Editing an antibody Fv against an M15 family metallopeptidase

The target is an M15 family metallopeptidase from Oceanospirillales: MPYMFAGRSLLRMQGVHPILTQCATEALERSHYDMTIPWMGGCRTPEQQKEIFDRGASKADGVEKISNHQTGMALDIEPVGYNAKEPDRKYLASARNHFAQQMFNAFADMKARGNVPAGMSLHWGGLWGSTGWDKPHWELREQ

The starting Fv, numbered sequentially along each chain: VH: EVQLQESGAELMKPGASVKISCKATGYTSPEFDMEWIKQRPGHSLEWIGEIDADYDEEYYNEKVKGKVTFTADASSNTAYMQLSSLTSEDSAVYYCARKDNSNIYWGQGTTLTVSS VL: DIELTQSPATLSVTPGDSVSLSCRASQSVDFLLHWYQQKSHESPRLLIKYATRLASGIPSRFSGSGSGTDFTLSINSVETEDFGVYFCQQVNKSPFTFGGGTKLDIK

The predicted pose of the binder on its target:
């Protein structure tokens, strides 16, 4: 059953790089789990980034170290229900891992169609470090 | 199946206020997000805005600033749109719309007529 | 605001004809464009999502194409149930504006 992003997620994706938003929409259509863009998961102002830094949710302060969310090169994506008071950790892990497979598959298909500029690559925060310390985070990098 | 049931037609005087309701049934997503759209006779559709009841966030088209207020009651799966200081320009059909899974569902429309 | 211009305003056809309806955006909306059908006295119905993806329950005679600023809705072999008004909507940047519509009439 294909999913689509709700209007609230579309509002949050405003200003995000079109390759990243297209990848996310195609991945969601393939996903067995419904996904949403969390609050401040799209483009951020320096003030919004500083707020996230002050809470300890990012290593970028928005001024001296610029987050990829500020440039539109990043997007956070979470399973629907991620913000429940007692989140189901097994569900969250399964949904995130499954969605990551769909993200990489969609990106590869976009590359095969010629829709991705040469040297552009997709990166997932769920593969960072030994623990995958930024599991909602997706970003594009140019080489 | 998802159904959006709007409140009935309204005949109002200029200067009054009206509250249109939109009740959702049969949807499977736990997220509560509702869009509102206006259609005047002989005009296109106009996006009024959206309420995200899960985060208590409201987004309005600048053109309706001060005219429209969105609220919601999650326990009854009902969204509301209040229009204030009614004028003849507010005479239109008002739709609610909501995503569920792969589709966007629309209410049946609420006809608002503002006449002196 | 992003302005969407639909053309033609009215299109008269005989059932069985194939038609194309145009939607042009004042600035790029990438692939973030939906198409709707509105029959007389009914609410709109989603036809095409994200410029090219057929919505659930929509006949395969409908298709969408385009990206960026120029978009097309195509109906292969129009049926009598297809006449009504067709709207495009961009969902790239709020307010999520609609085009002026194309009325499809039976000749």
């Amino acid at each position: 059953m294909p999913y689509m992003f709700a209007g609230r997620s579309l509002l949050r994706m405003q200003g995000v790089h079109p390759i990243l938003t297209q990848c996310a929409t195609e991945a969601l259509e393939r996903s067995h789990y419904d996904m949403t863009i969390p609050w401040m998961g799209g483009c951020r102002t320096p003030e919004q980034q500083k707020e996230i830094f002050d809470r300890g949710a990012s290593k970028a302060d928005g001024v001296e170290k610029i987050s990829n969310h500020q440039t539109g090169m990043a997007l956070d994506i979470e399973p629907v229900g991620y913000n429940a008071k007692e989140p189901d950790r097994k569900y969250l892990a399964s949904a995130r891992n499954h969605f990551a497979q769909q993200m990489f598959n969609a990106f590869a298909d976009m590359k095969a169609r010629g829709n991705v500029p040469a040297g552009m690559s997709l990166h997932w925060g769920g593969l960072w470090g030994s623990t995958g310390w930024d599991k909602p985070h997706w970003e594009l990098r140019e080489q | 199946e998802v159904q959006l049931q709007e409140s009935g037609a309204e005949l109002m005087k200029p200067g009054a206020s009206v509250k249109i309701s939109c009740k959702a049934t049969g949807y499977t997503s736990p997220e509560f997000d509702m869009e509102w759209i206006k259609q005047r006779p002989g005009h296109s559709l106009e996006w009024i805005g959206e309420i995200d009841a899960d985060y208590d966030e409201e987004y309005y088209n600048e053109k309706v600033k001060g005219k429209v207020t969105f609220t919601a009651d999650a326990s009854s799966n009902t969204a509301y749109m209040q229009l204030s200081s009614l004028t003849s320009e507010d005479s239109a059909v008002y739709y609610c719309a909501r995503k569920d899974n792969s589709n966007i569902y629309w209410g049946q429309g609420t006809t608002l007529t503002v006449s002196s | 605001d992003i302005e969407l211009t639909q053309s033609p305003a009215t299109l008269s056809v005989t059932p069985g004809d194939s038609v194309s309806l145009s939607c042009r955006a004042s600035q790029s909306v990438d692939f973030l464009l939906h198409w709707y059908q509105q029959k007389s006295h009914e609410s709109p119905r989603l036809l095409i999502k994200y410029a090219t993806r057929l919505a659930s329950g929509i006949p395969s005679r409908f298709s969408g194409s385009g990206s960026g600023t120029d978009f097309t809705l195509s109906i292969n072999s129009v049926e009598t149930e297809d006449f009504g008004v067709y709207f495009c909507q961009q969902v790239n940047k709020s307010p999520f504006t609609f085009g002026g519509g194309t009325k499809l009439d039976i000749k």

Nothing here has been measured; every structure and outcome is a computed prediction.

What happens with VH Asp52Glu/Tyr55Phe, when Asp52 forms salt bridges with target Arg8 and Arg12, and Tyr55 lies against Arg8 while hydrogen-bonding to target Tyr82 and Asn83? The design comes out ahead in the prediction and becomes the reference, the one on which further edits are made and judged. Glu52 still touches Arg8 and pairs with Arg12, VH Asp33 gains a salt bridge to Arg8, and Phe55 moves onto target Trp39. Aromatic packing may repay the lost hydrogen bonds, though this round cannot separate the edits.

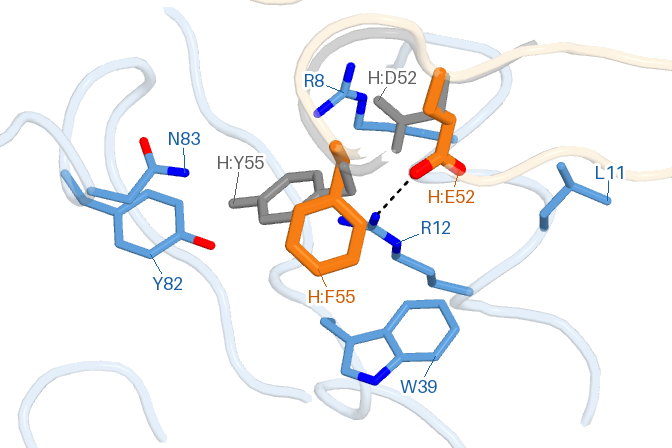
VH Asp52Glu/Tyr55Phe near target Arg8, Arg12 and Trp39, with old side chains gray, new ones orange and target residues blue. The close-ups each come from a single predicted structure, whose polar contacts are dashed; the text goes by what most predictions agree on, which may be fewer bonds.

How does VL Phe31Tyr/Ser94Thr fare, given that Phe31 rests on target Thr21, Gln22 and Thr25, and Ser94 hydrogen-bonds to target Gln14? It is more likely to bind, by the model, and both edits are kept. Tyr31 adds hydrogen bonds to the Thr21 and Thr25 side chains and the backbone of Thr21 and Gln22. Thr94 retains the Gln14 bonds and adds packing, while VL Lys49 gains a salt bridge to target Glu29. Both edits plausibly enrich an existing fit.

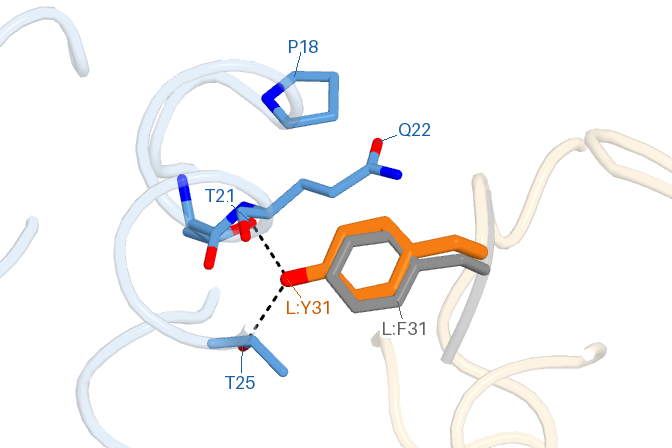
VL Phe31Tyr beside target Thr21, Gln22 and Thr25.

VH Phe55 now sits against target Trp39, so what does restoring its hydroxyl with Phe55Tyr do? The result is inferior by the score, and Phe55 stays. Tyrosine also touches Trp39, while in VL, Lys49 loses its salt bridge and Arg53 gains one to target Glu26. This single edit isolates a preference for phenylalanine, perhaps because the hydroxyl finds no partner here.

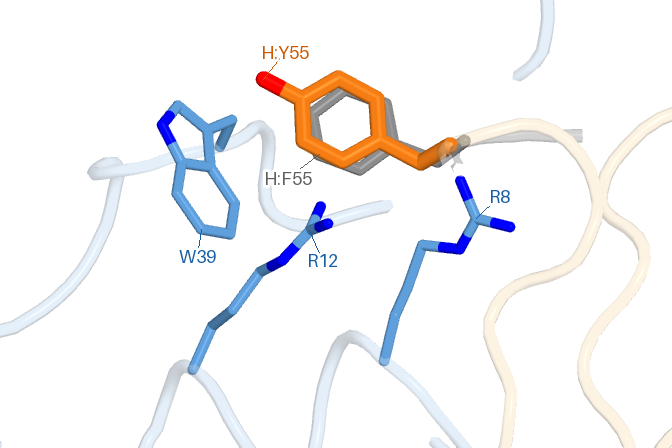
VH Phe55Tyr with target Arg8, Arg12 and Trp39.

What of VL Asp30Asn/Phe96Trp, where Asp30 touches target Pro18 and Phe96 meets target Leu10 and Leu11? The pair is superior by the score and becomes the reference. Asn30 stays on Pro18, and Trp96 keeps the leucines while reaching target Gln14, although the VL Lys49 salt bridge disappears. The larger ring may cover this helix better, but either edit could be responsible.

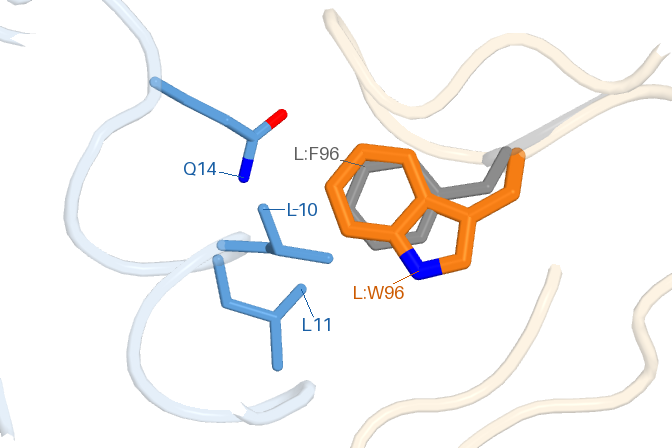
VL Phe96Trp beside target Leu10, Leu11 and Gln14.

VH Lys99 pairs with target Asp34, bonds to the Met4 backbone and lies along Met4 to Ala6, while VH Asn101 touches target Tyr3 and bonds backbone to backbone with Met4. What follows from Lys99Arg/Asn101Gly? The prediction is about level, so the reference stands. Gly101 preserves the backbone bond, which needs no side chain. Arg99 gives up lysine's polar contacts and rests on target Ala6 and Leu10, where new packing may offset the loss.

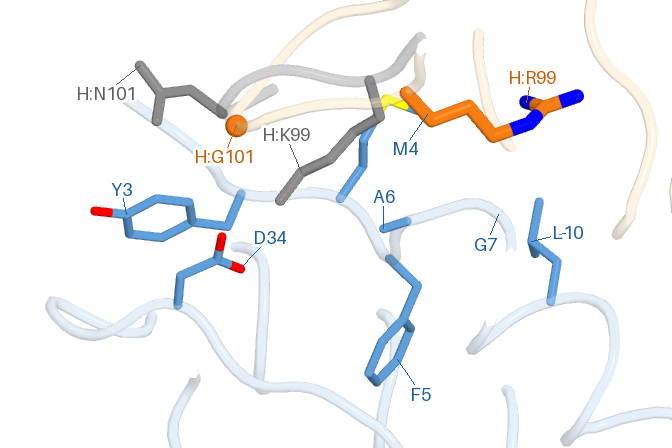
VH Lys99Arg/Asn101Gly near target Tyr3, Met4, Ala6, Leu10 and Asp34.

Where does VL Tyr31Leu/Arg53Lys lead, with Tyr31 bonded to the target helix around Thr21, and Arg53 paired with target Glu26 and Glu29 but close to the like charge of target Arg113? It comes out far behind and is dropped. Leu31 touches only Gln22, Lys53 keeps only Glu29, and VH Lys99 loses target Met4. The missing tyrosine hydrogen bonds are a likely cost, though the shorter lysine may contribute.

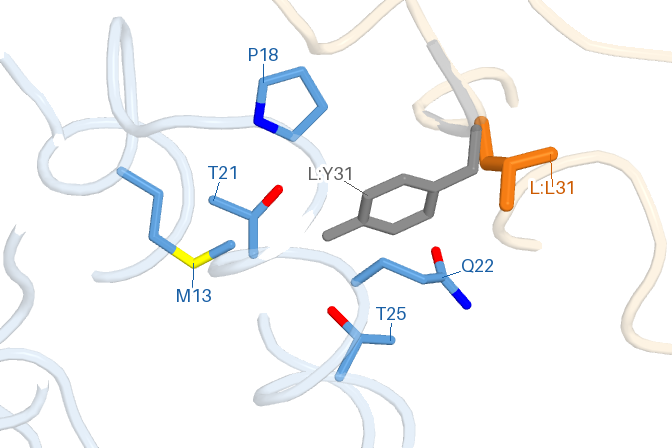
VL Tyr31Leu with target Thr21, Gln22 and Thr25.

And VL Lys49Arg/Thr94Val, changing a framework lysine that touches target Met4 and the threonine bonded to target Gln14? By the model, this design is far less likely to bind than the reference. Arg49 gains a bond to the Met4 backbone as VH Lys99 loses its own. Val94 keeps the packing and backbone bond to Gln14 but lacks a hydroxyl for the side-chain bond. Either disturbance could explain the drop.

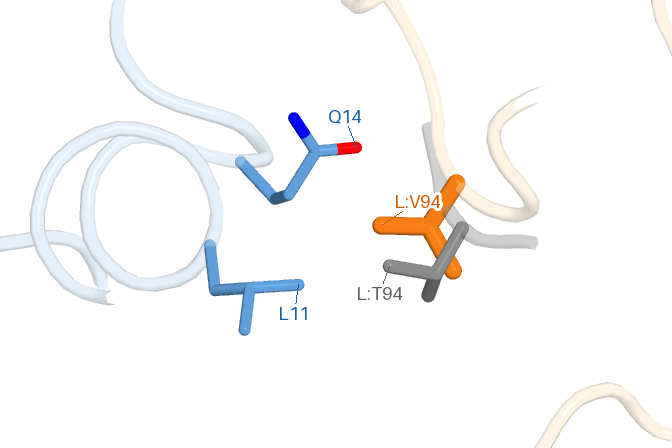
VL Thr94Val beside target Leu11 and Gln14.

VH Phe32 only grazes target Arg8, whereas VH Glu52 lies against it and pairs with target Arg12. How does Phe32Tyr/Glu52Thr compare? It is far inferior by the score. Tyr32 gains a hydrogen bond to target Asp34, but neutral Thr52 loses the salt bridge, and VH Phe55 and Pro30 leave target Trp39 and Val80, respectively. Removing an acid beside the arginines probably costs more than the new bond returns.

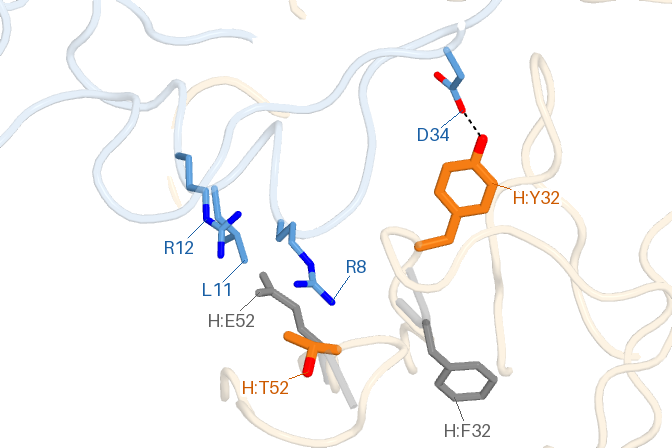
VH Phe32Tyr/Glu52Thr near target Arg8, Arg12 and Asp34.

What should we expect from VL Tyr50Phe/Thr94Leu, when Tyr50 contacts target Met4 and Thr25, and Thr94 bonds to target Gln14? The prediction puts it far behind the reference. The model cannot place this Fv reliably, so there are no contacts to explain why. Each edit removes a hydroxyl, but blaming either would be a guess.

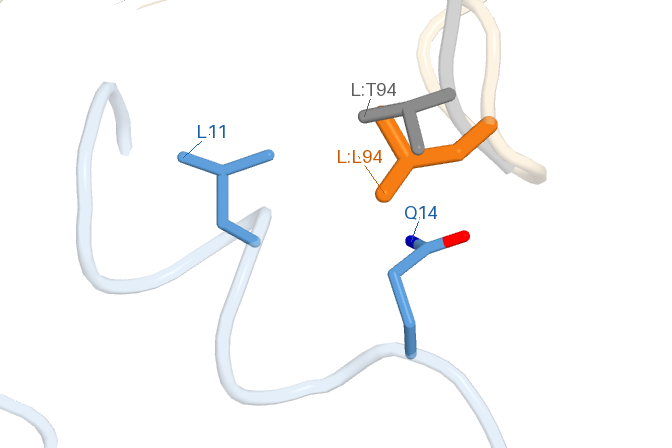
VL Thr94Leu with target Leu11 and Gln14.

VH Asp33 holds target Arg8 by both its charge and its backbone, and VH Phe55 rests on target Trp39. What comes of Asp33Asn/Phe55Tyr? Binding becomes far less likely, by the model. Asn33 has no stable contact, Tyr55 turns to bond with Arg8, and VH Glu31 loses Arg8 and its bond to target Thr36. Since Phe55Tyr alone costs less on an earlier reference, the missing charge probably adds to the damage.

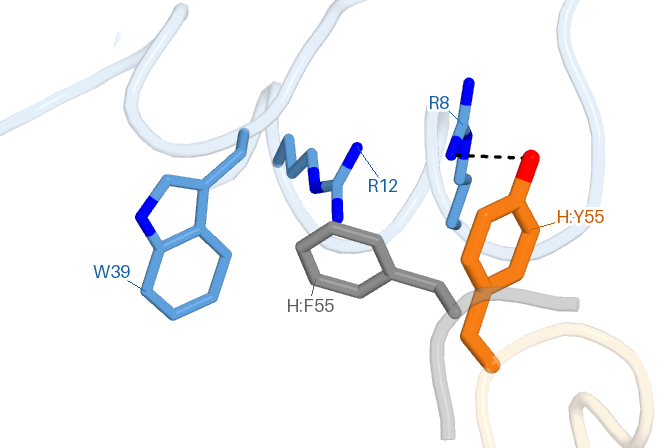
VH Phe55Tyr near target Arg8, Arg12 and Trp39.

What does VL Thr52Asn do at a position with no lasting target contact? The score is essentially unchanged, and the edit is not kept. Asn52 is equally detached, which probably explains the indifference, although VH Asp33 picks up contact with target Gly7.

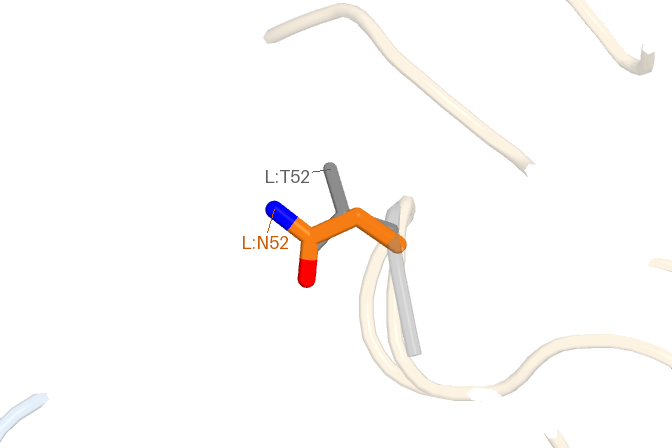
VL Thr52Asn, with no target residue near enough to draw.

How about VH Asp33Ser with VL Arg53Lys, changing the partner of target Arg8 and the partner of target Glu26 and Glu29? This design falls far behind in the prediction. Ser33 disengages, Lys53 again keeps only Glu29, and VH Glu31 loses target Thr36 and Val80. Neither edit is isolated, but both neutral replacements for Asp33 now accompany large losses, suggesting that its charge matters.

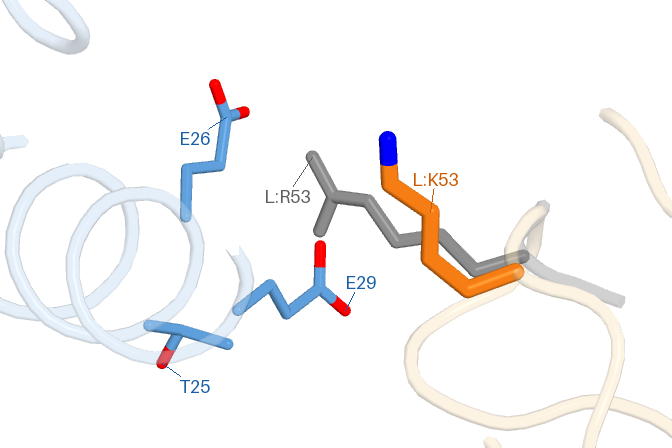
VL Arg53Lys beside target Glu26 and Glu29.

With VL Tyr31 bonded to target Thr21, Gln22 and Thr25, and VL Tyr50 against target Met4 and Thr25, what does Tyr31Phe/Tyr50Arg bring? By the score, it is far inferior to the reference. Phe31 merely brushes Gln22. Arg50 keeps the packing and bonds to Gln22, but VH Glu50 loses target Gly7 and the Arg8 backbone. The Tyr31 hydroxyl seems to seat its ring, although Arg50 may share the blame.

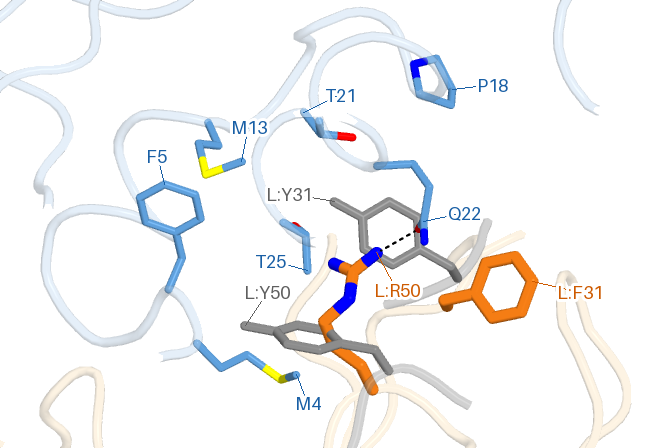
VL Tyr31Phe/Tyr50Arg near target Met4, Thr21, Gln22 and Thr25.

VL Asn30 touches target Pro18, so how does the hydrophobic swap Asn30Ile fare? It is less likely to bind, by the model, and Asn30 stays. Ile30 touches the same proline, so the contacts do not explain the loss. Perhaps the site is exposed enough to favor a polar side chain.

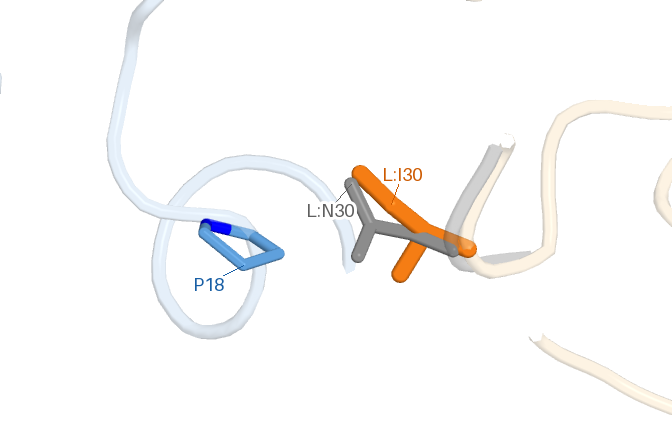
VL Asn30Ile beside target Pro18.

What about VH Asp100His, where the aspartate makes no persistent contact with the target? It comes out ahead in the prediction and becomes the reference. His100 makes no such contact either, and the only gain is VH Asp33 touching target Gly7. The contacts say little, but Asp100 approaches target Asp34 in the Lys99Arg/Asn101Gly round, so removing its charge may ease repulsion.

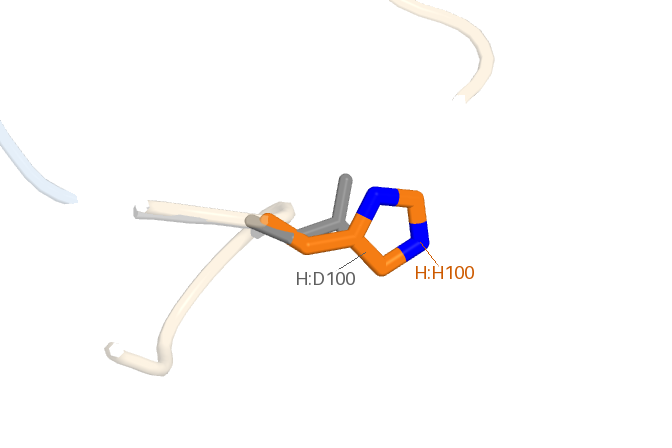
VH Asp100His, with no target residue within drawing range.

VH Ser102 lies against target Pro2 and Tyr3, so what does Ser102Asn change? The two designs are about even by the score, and serine stays. Asn102 touches the same residues, suggesting that either small polar side chain serves.

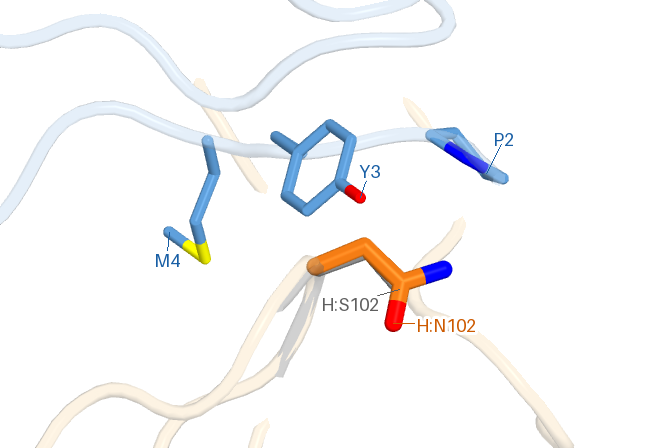
VH Ser102Asn near target Pro2, Tyr3 and Met4.

The best design overall carries VH Asp52Glu/Tyr55Phe/Asp100His and VL Asp30Asn/Phe31Tyr/Ser94Thr/Phe96Trp. It comes out far ahead of the start, with a confidently predicted interface.

Its sequence: VH: EVQLQESGAELMKPGASVKISCKATGYTSPEFDMEWIKQRPGHSLEWIGEIEADFDEEYYNEKVKGKVTFTADASSNTAYMQLSSLTSEDSAVYYCARKHNSNIYWGQGTTLTVSS VL: DIELTQSPATLSVTPGDSVSLSCRASQSVNYLLHWYQQKSHESPRLLIKYATRLASGIPSRFSGSGSGTDFTLSINSVETEDFGVYFCQQVNKTPWTFGGGTKLDIK

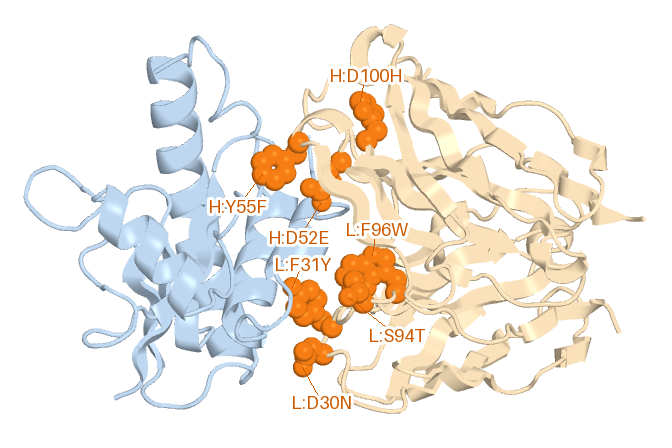
The final complex, with the target pale blue, the binder pale orange and side chains that differ from the start as orange spheres.

What, then, does this target want? Around its Arg8 and Arg12, the predictions favor an acidic cluster of VH Glu31, Asp33, Glu52 and Asp54, with phenylalanine at VH 55 against target Trp39. Along its helices, they favor VL side chains that combine packing with polar bonds: Tyr31 at target Thr21 and Thr25, Thr94 at Gln14, and Arg53 at Glu29. VL Trp96 covers target Leu10 and Leu11, while VH Lys99 and the backbone of VH 101 hold target Met4, in a loop that tolerates some change.

Single edits support histidine over aspartate at VH 100, phenylalanine over tyrosine at VH 55, and asparagine over isoleucine at VL 30. With less certainty, because those edits come in pairs, the predictions argue against neutralizing VH 33 or 52, removing the hydroxyl at VL 31 or 94, or replacing VL Lys49, Tyr50 or Arg53.